Nanobody edits against a bacterial NifU C-terminal domain protein

The target was a bacterial NIF system FeS cluster assembly NifU C-terminal domain-containing protein.

Target sequence: MREKVVNALNRVRPYLQNDGGDIDLIEITDDMTVKVKLTGACHGCPYAMQTLRAGVEQAIIQEVPEIRHVISA

Starting nanobody, numbered sequentially along the chain: QVQLQESGGGLVQAGGSLRLSCAASGRTFSTAAMGWFRKAPGKEREFVAAIISRDGTIYYADSVKGRFAFSRDNAKNTVYLQMNSLKPEDTAVYYCVALVLARDSDGEPVLKKYWGQGTQVTVSS

The two are predicted to dock like this:
């Protein structure tokens, strides 16, 4: 499962990097929450960060349906 | 390919109302978020409102809170922006935006952002 989550993150990372951001996996919790660190995408624009987090969440869940949520730590 | 078609713009007196629509169409796609941005002459493009598709959370820019209402119709893949109590400073081209989760030719997930052509809103004093 961790390998599948990492693979999904790696597939979407280039799109984040093109916007000047990046993403790192922090952990996958026992309740199937993926914690990530989103950096650099939009300074002072929290709505852009929330839409990016939502896109990453949907991509991860599509590949690993057991995941319940993705949160930014 | 996703296509966004905006409608509902126009000329309105200050204090008036307009309702913008944006219909999303195309082959096999799901949206992660949809929203509205606006661009006024001499200003940077600014965020107006957006919805997170999975949980329905709606965000508004502070300048429009209480005056604009965002809604969606999932059956029609359409979002709406009801704009009330319009002010001259709301004059701008309003763009519909969608963040789309798609698959590339290898079947791998990709995120893409699509913009509509824009619809002009002009608020006269």
């Amino acid at each position: 499962m961790r390998e599948k989550v990492v693979n999904a993150l790696n597939r979407v990372r280039p799109y984040l990097q093109n916007d000047g951001g990046d993403i790192d996996l922090i952990e996958i919790t026992d309740d199937m929450t993926v914690k990530v660190k989103l950096t650099g995408a939009c300074h002072g624009c929290p709505y852009a960060m929330q839409t990016l987090r939502a896109g990453v969440e949907q991509a991860i869940i599509q590949e690993v349906p057991e995941i319940r949520h993705v949160i930014s730590a | 390919q996703v296509q966004l078609q905006e409608s509902g713009g126009g000329l309105v007196q200050a204090g008036g109302s307009l309702r913008l629509s944006c219909a999303a169409s195309g082959r096999t796609f799901s949206t992660a978020a949809m929203g509205w941005f606006r661009k006024a002459p001499g200003k940077e493009r600014e965020f107006v409102a957006a919805i997170i598709s999975r949980d329905g959370t709606i965000y508004y820019a502070d300048s429009v809170k209480g005056r604009f209402a965002f809604s969606r119709d999932n059956a029609k893949n359409t979002v709406y922006l009801q704009m009330n109590s319009l002010k001259p400073e709301d004059t701008a081209v309003y763009y519909c935006v969608a963040l789309v989760l798609a698959r590339d030719s290898d079947g791998e997930p990709v995120l893409k952002k699509y913009w509509g052509q824009g619809t002009q809103v002009t608020v006269s004093s």

All structures, and all gains or losses in binding, were computed rather than measured.

In round 1, the Thr31→Ile/Ile52→Gly/Glu108→Asn form of the binder was predicted to grip the target far less tightly than the starting design. Binder Thr31 had made a backbone hydrogen bond to target Gln58, Ile52 had rested on target Thr51 and Ala54, and Glu108 on target Arg11. The variant could not be placed reliably. Glycine may have left a hole, but no edit was isolated.

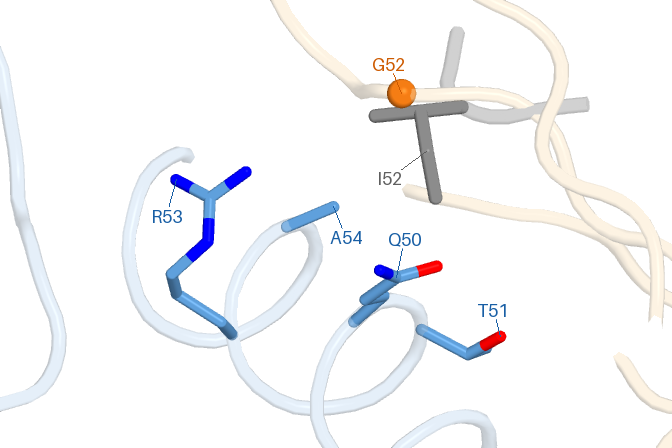
Ile52→Gly near target Thr51 and Ala54, with the old side chain gray, the new one orange and target residues blue. Only one of the repeated predictions is pictured each time, with dashes for its possible hydrogen bonds; some don't hold up in repeat predictions, and the text doesn't count them.

After Arg54→Asn in round 2, the modelled binder held on far more loosely than the running best, still the starting design. This CDR2 arginine had formed a salt bridge with target Glu57, lain against target Ile61 and hydrogen-bonded to the backbone of target Arg68. No dependable pose emerged, plausibly because short, neutral asparagine could not replace those links.

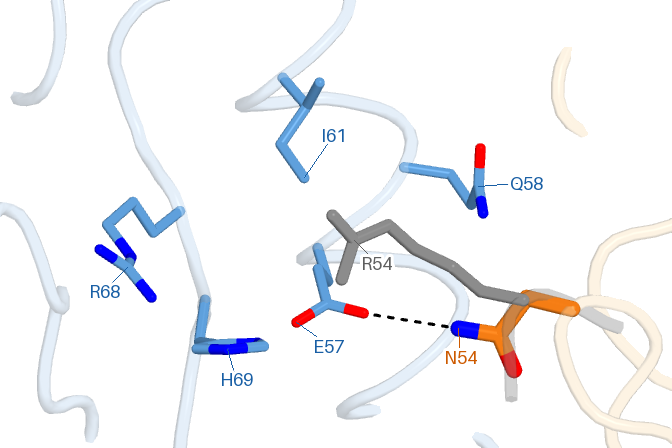
Arg54→Asn beside target Glu57, Ile61 and Arg68.

The binder with Ala33→Ser, in round 3, was expected to bind far less avidly than the running best. The CDR1 alanine had touched target Thr51, and the variant's placement was uncertain. A hydroxyl may have been costly to bury there.

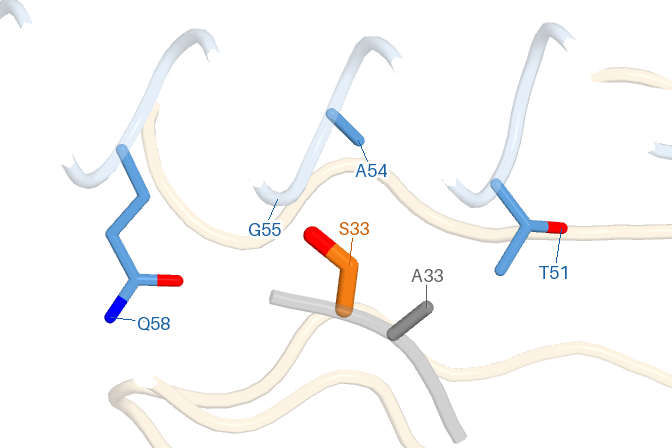
Ala33→Ser near target Thr51 and Ala54.

Round 4's Ala32→Asp/Pro109→Thr/Lys113→Tyr form had a far weaker predicted grip. Binder Pro109 had packed against target Arg11 and Glu63, while Ala32 had grazed target Ala54, Gly55 and Gln58, and Lys113 target Asp19. Burying a charge or loosening CDR3 could have hurt, but no trustworthy structure showed which.

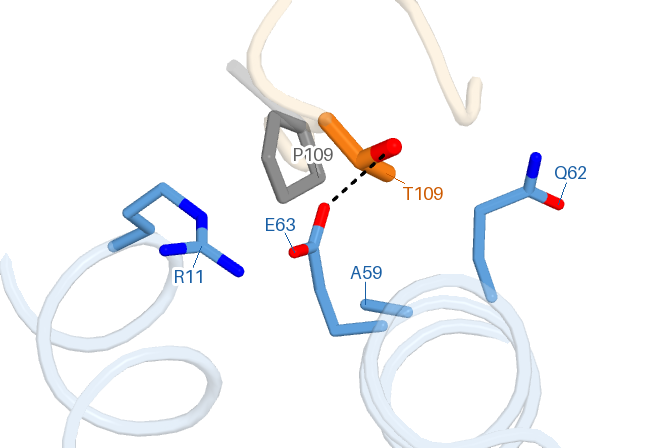
Pro109→Thr near target Arg11 and Glu63.

After Leu101→Phe in round 5, the binder was predicted to hold on far more loosely. The CDR3 leucine had sat on target Gln58, Ala59 and Gln62, and the variant found no convincing pose. The rigid ring was probably too bulky for this helix surface.

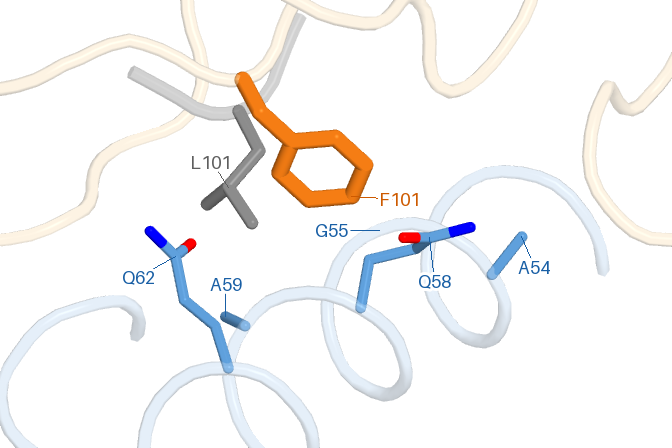
Leu101→Phe against target Gln58, Ala59 and Gln62.

The binder with Ala32→Val/Ala50→Glu/Glu108→Tyr, in round 6, was expected to bind more avidly and became the running best. Val32 packed against target Ala54, Gly55 and Gln58, which alanine had hardly reached, apparently filling the space over the glycine. Glu50 hydrogen-bonded to target Thr51 from a previously unengaged position, and Tyr108 kept the contact with target Arg11. The combination gained even though binder Ser30 and Thr31 lost their hydrogen bonds to target Gln58, and Ala33 left target Thr51.

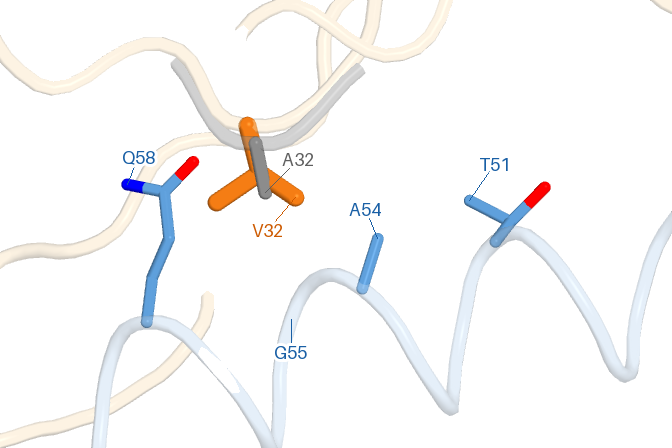
Ala32→Val against target Ala54, Gly55 and Gln58.

In round 7, the Tyr59→Phe form gripped about as tightly in the prediction and was not kept. The CDR2 ring still lay on target Gln50 and now also met target Tyr47, suggesting that the hydroxyl was dispensable.

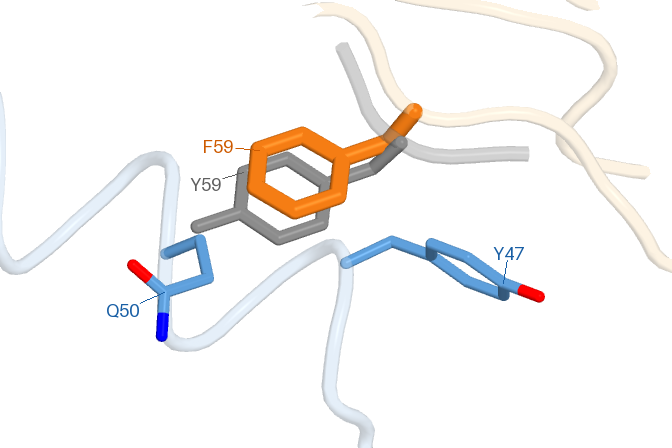
Tyr59→Phe beside target Tyr47 and Gln50.

After Tyr59→Asp in round 8, the modelled binder held on more loosely than the running best. Aspartate only brushed target Gln50. New contacts from binder Arg54 to target Gln58 and from binder Lys113 to target Asp19 did not compensate. Together with round 7, this pointed to the ring as the useful part of Tyr59.

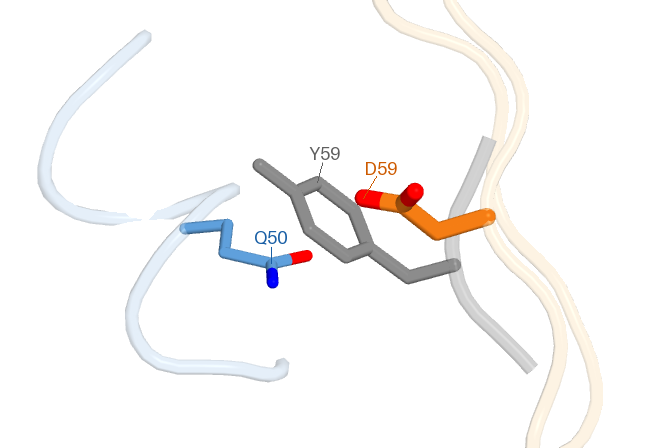
Tyr59→Asp beside target Gln50.

The binder with Leu101→Val, in round 9, was expected to bind far more avidly and became the running best. Valine covered target Gln58, Ala59 and Gln62 just as leucine had. Elsewhere, binder Ser30 and Thr31 regained their hydrogen bonds to target Gln58 and binder Phe37 reached target Cys45, while Ile52 left target Ala54. Given the result with phenylalanine, a smaller side chain probably let the neighboring loops settle better against the helix.

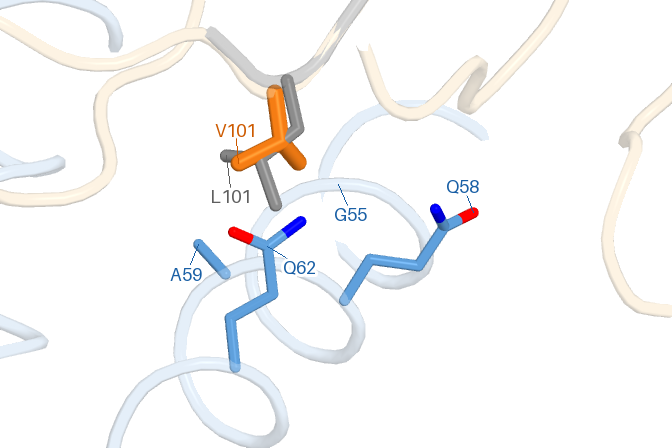
Leu101→Val against target Gln58, Ala59 and Gln62.

Round 10's Ser30→His/Glu50→Gly/Val101→His form was computed to grip far less tightly. Binder positions 30 and 31 lost their hydrogen bonds to target Gln58, position 50 lost its bond to target Thr51, and His101 no longer met target Gln62. Binder Ala33 gained contact with target Thr51, and Met34 and Ile52 with target Tyr47. Renewed crowding at position 101 was one possible cause of the drop.

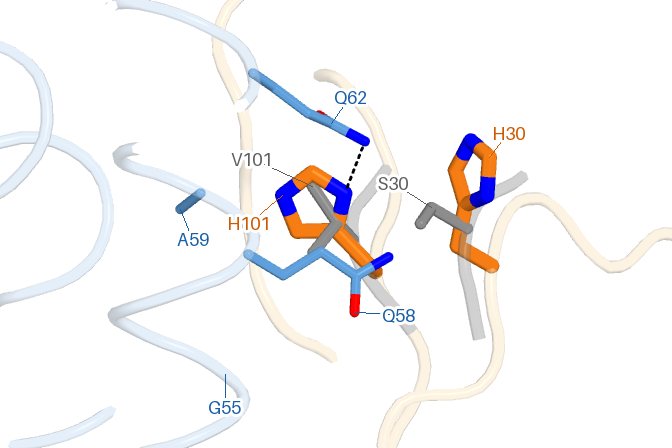
Val101→His and Ser30→His near target Gln58, Ala59 and Gln62.

After Arg54→Asn in round 11, the binder was predicted to hold on about as tightly as the running best, which stayed unchanged. The salt bridge to target Glu57 gave way to faint contact, while binder Tyr108 reached target Glu63 and Pro109 reached target Gln62. The same edit had been very costly in round 2, perhaps because arginine then also engaged target Ile61 and Arg68.

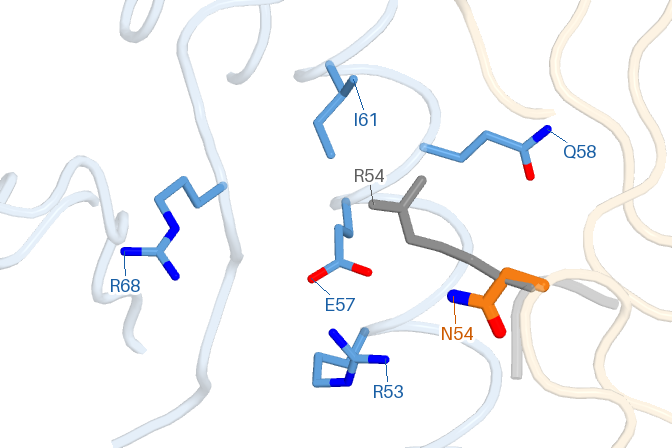
Arg54→Asn near target Arg53 and Glu57.

The binder with Leu99→Arg/Asp104→Ser/Pro109→Lys, in round 12, was expected to bind far less avidly and could not be positioned with confidence. In CDR3, Leu99 had leaned on target Tyr15, Asp104 had paired with target Arg11, and Pro109 had covered target Ala59 and Glu63. Long, charged side chains may have fitted the two packing sites poorly.

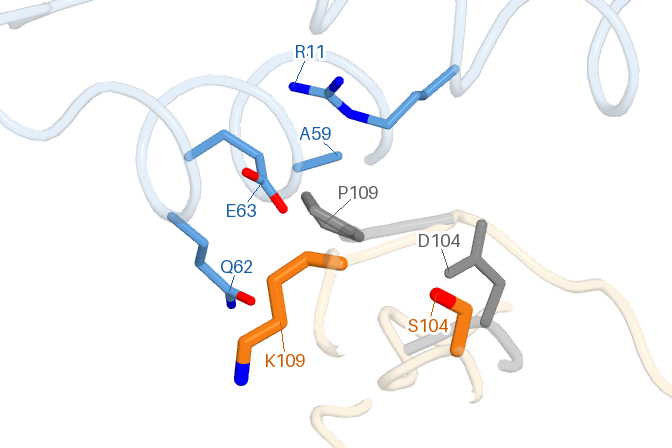
Pro109→Lys and Asp104→Ser near target Arg11, Ala59 and Glu63.

In round 13, the Thr31→His/Val32→Trp/Tyr108→Glu form had a far weaker predicted grip and no reliable pose. Binder Thr31 had bonded to target Gln58, Val32 had fitted over target Ala54 and Gly55, and Tyr108 had lain on target Arg11. Tryptophan was plausibly too large, though it was not tested alone.

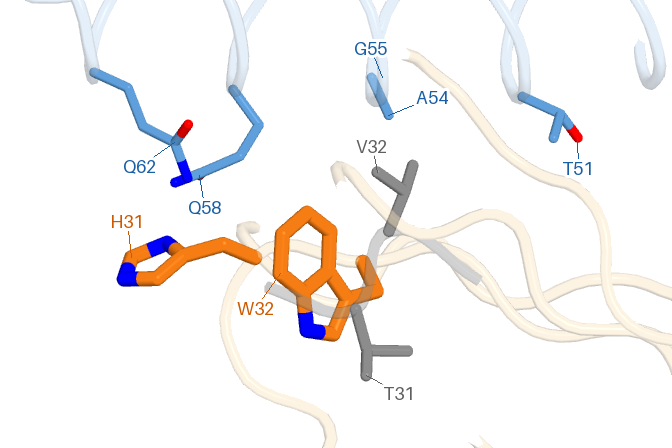
Val32→Trp and Thr31→His near target Ala54, Gly55 and Gln58.

After Thr31→Asp/Val32→Tyr/Leu99→Met in round 14, the modelled binder held on more loosely. Tyr32 kept valine's partners and added target Thr51, while Met99 traded target Tyr15 for Thr51. The backbone hydrogen bond to target Gln58 moved from binder position 31 to Ser30, and framework Phe37 and Phe47 lost target Cys45 and Pro46. Accommodating the ring may have shifted the binder.

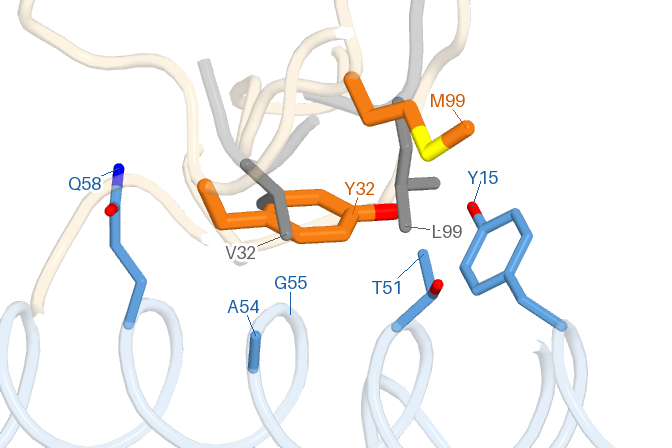
Val32→Tyr and Leu99→Met near target Tyr15, Thr51 and Gly55.

The binder with Arg103→Asp/Asp104→Ser/Leu111→Val, in round 15, was expected to bind far less avidly, and its placement was unresolved. Arg103 had bonded to target Gln62 and Glu63, Asp104 had paired with target Arg11, and Leu111 had nestled among target Val12, Tyr15 and Gly55. Lost salt bridges, repulsion from target Glu63 and a shorter hydrophobic side chain could all have contributed.

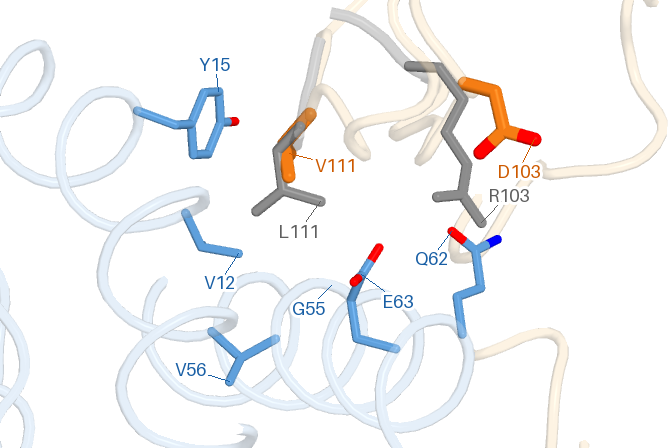
Leu111→Val and Arg103→Asp near target Val12, Tyr15, Gln62 and Glu63.

Round 16's Tyr59→Phe/Val101→Gln/Tyr108→Ile form was computed to grip far less tightly, without a credible pose. Since Phe59 had been tolerated earlier, the likelier causes were a longer, polar residue against target Gln58, Ala59 and Gln62, or the loss of the ring on target Arg11.

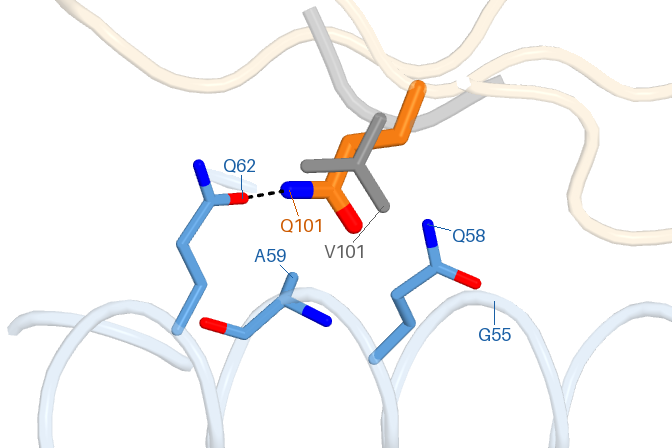
Val101→Gln near target Gln58, Ala59 and Gln62.

After Glu50→Gly/Ser53→Trp/Arg54→Asn in round 17, the binder was predicted to hold on more tightly and became the running best. Gly50 gave up the hydrogen bond to target Thr51, Asn54 gave up the salt bridge to target Glu57, and Trp53, like serine, made no lasting contact. Binder Phe37, Phe47 and Asp104 also lost target Cys45, Pro46 and Arg11, respectively. In exchange, binder Ala33 packed against target Thr51, while target Tyr47 gained packing from binder Ile52 and a backbone hydrogen bond with binder Met34. Those gains had also accompanied Gly50 in round 10, so glycine may have made room for target Tyr47. That round had fared far worse, however, and the contacts alone did not explain this improvement.

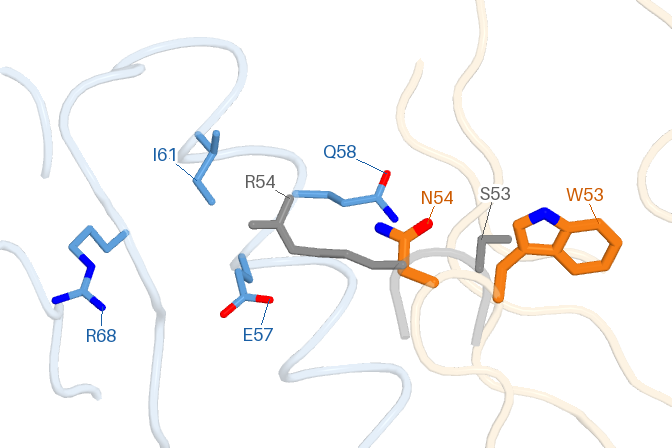
Arg54→Asn and Ser53→Trp with target Glu57, Gln58 and Ile61.

The binder with Ser30→Phe/Gly50→Pro/Leu111→Thr, in round 18, was expected to bind far less avidly and had no well-defined pose. Ser30 had hydrogen-bonded to target Gln62, Gly50 had skimmed target Tyr47, and Leu111 had filled the patch at target Val12, Tyr15 and Gly55. Polar threonine probably suited that patch poorly, though either other edit could also have hurt.

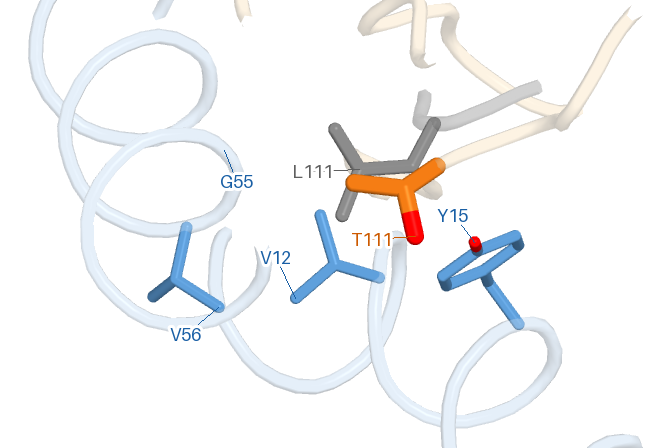
Leu111→Thr, laid onto the earlier design's pose, near target Val12, Tyr15 and Gly55.

The overall best came from round 17 and was predicted to bind far more tightly than the start. It carried Ala32→Val/Ala50→Gly/Ser53→Trp/Arg54→Asn/Leu101→Val/Glu108→Tyr.

Final sequence: QVQLQESGGGLVQAGGSLRLSCAASGRTFSTVAMGWFRKAPGKEREFVAGIIWNDGTIYYADSVKGRFAFSRDNAKNTVYLQMNSLKPEDTAVYYCVALVVARDSDGYPVLKKYWGQGTQVTVSS

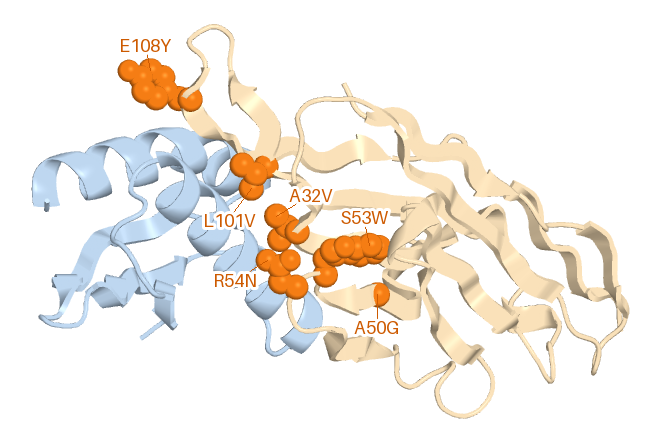
The final complex, with the target pale blue, the binder pale orange and side chains that differ from the start as orange spheres.

The predictions favored compact, nonpolar binder residues against the target helix running through Thr51, Gly55 and Ala59. The clearest cases were binder Val101 and Ala33, with Val32 supported only in combination. They favored an aromatic ring at binder position 59 beside target Tyr47 and Gln50, and possibly open space at position 50. The best design also kept Ile52 on target Tyr47, Leu99 and Leu111 on target Tyr15, Tyr108 and Pro109 near target Glu63, and Lys113 paired with target Asp19. Hydrogen bonds from binder Ser30, Thr31 and Arg103 engaged target Gln58 and Gln62, whereas salt bridges to target Glu57 and Arg11 ultimately appeared dispensable. The predictions disfavored bulk at binder position 101, serine at 33 and aspartate at 59, along with combinations that put large rings at 32, replaced Pro109 or shortened Leu111.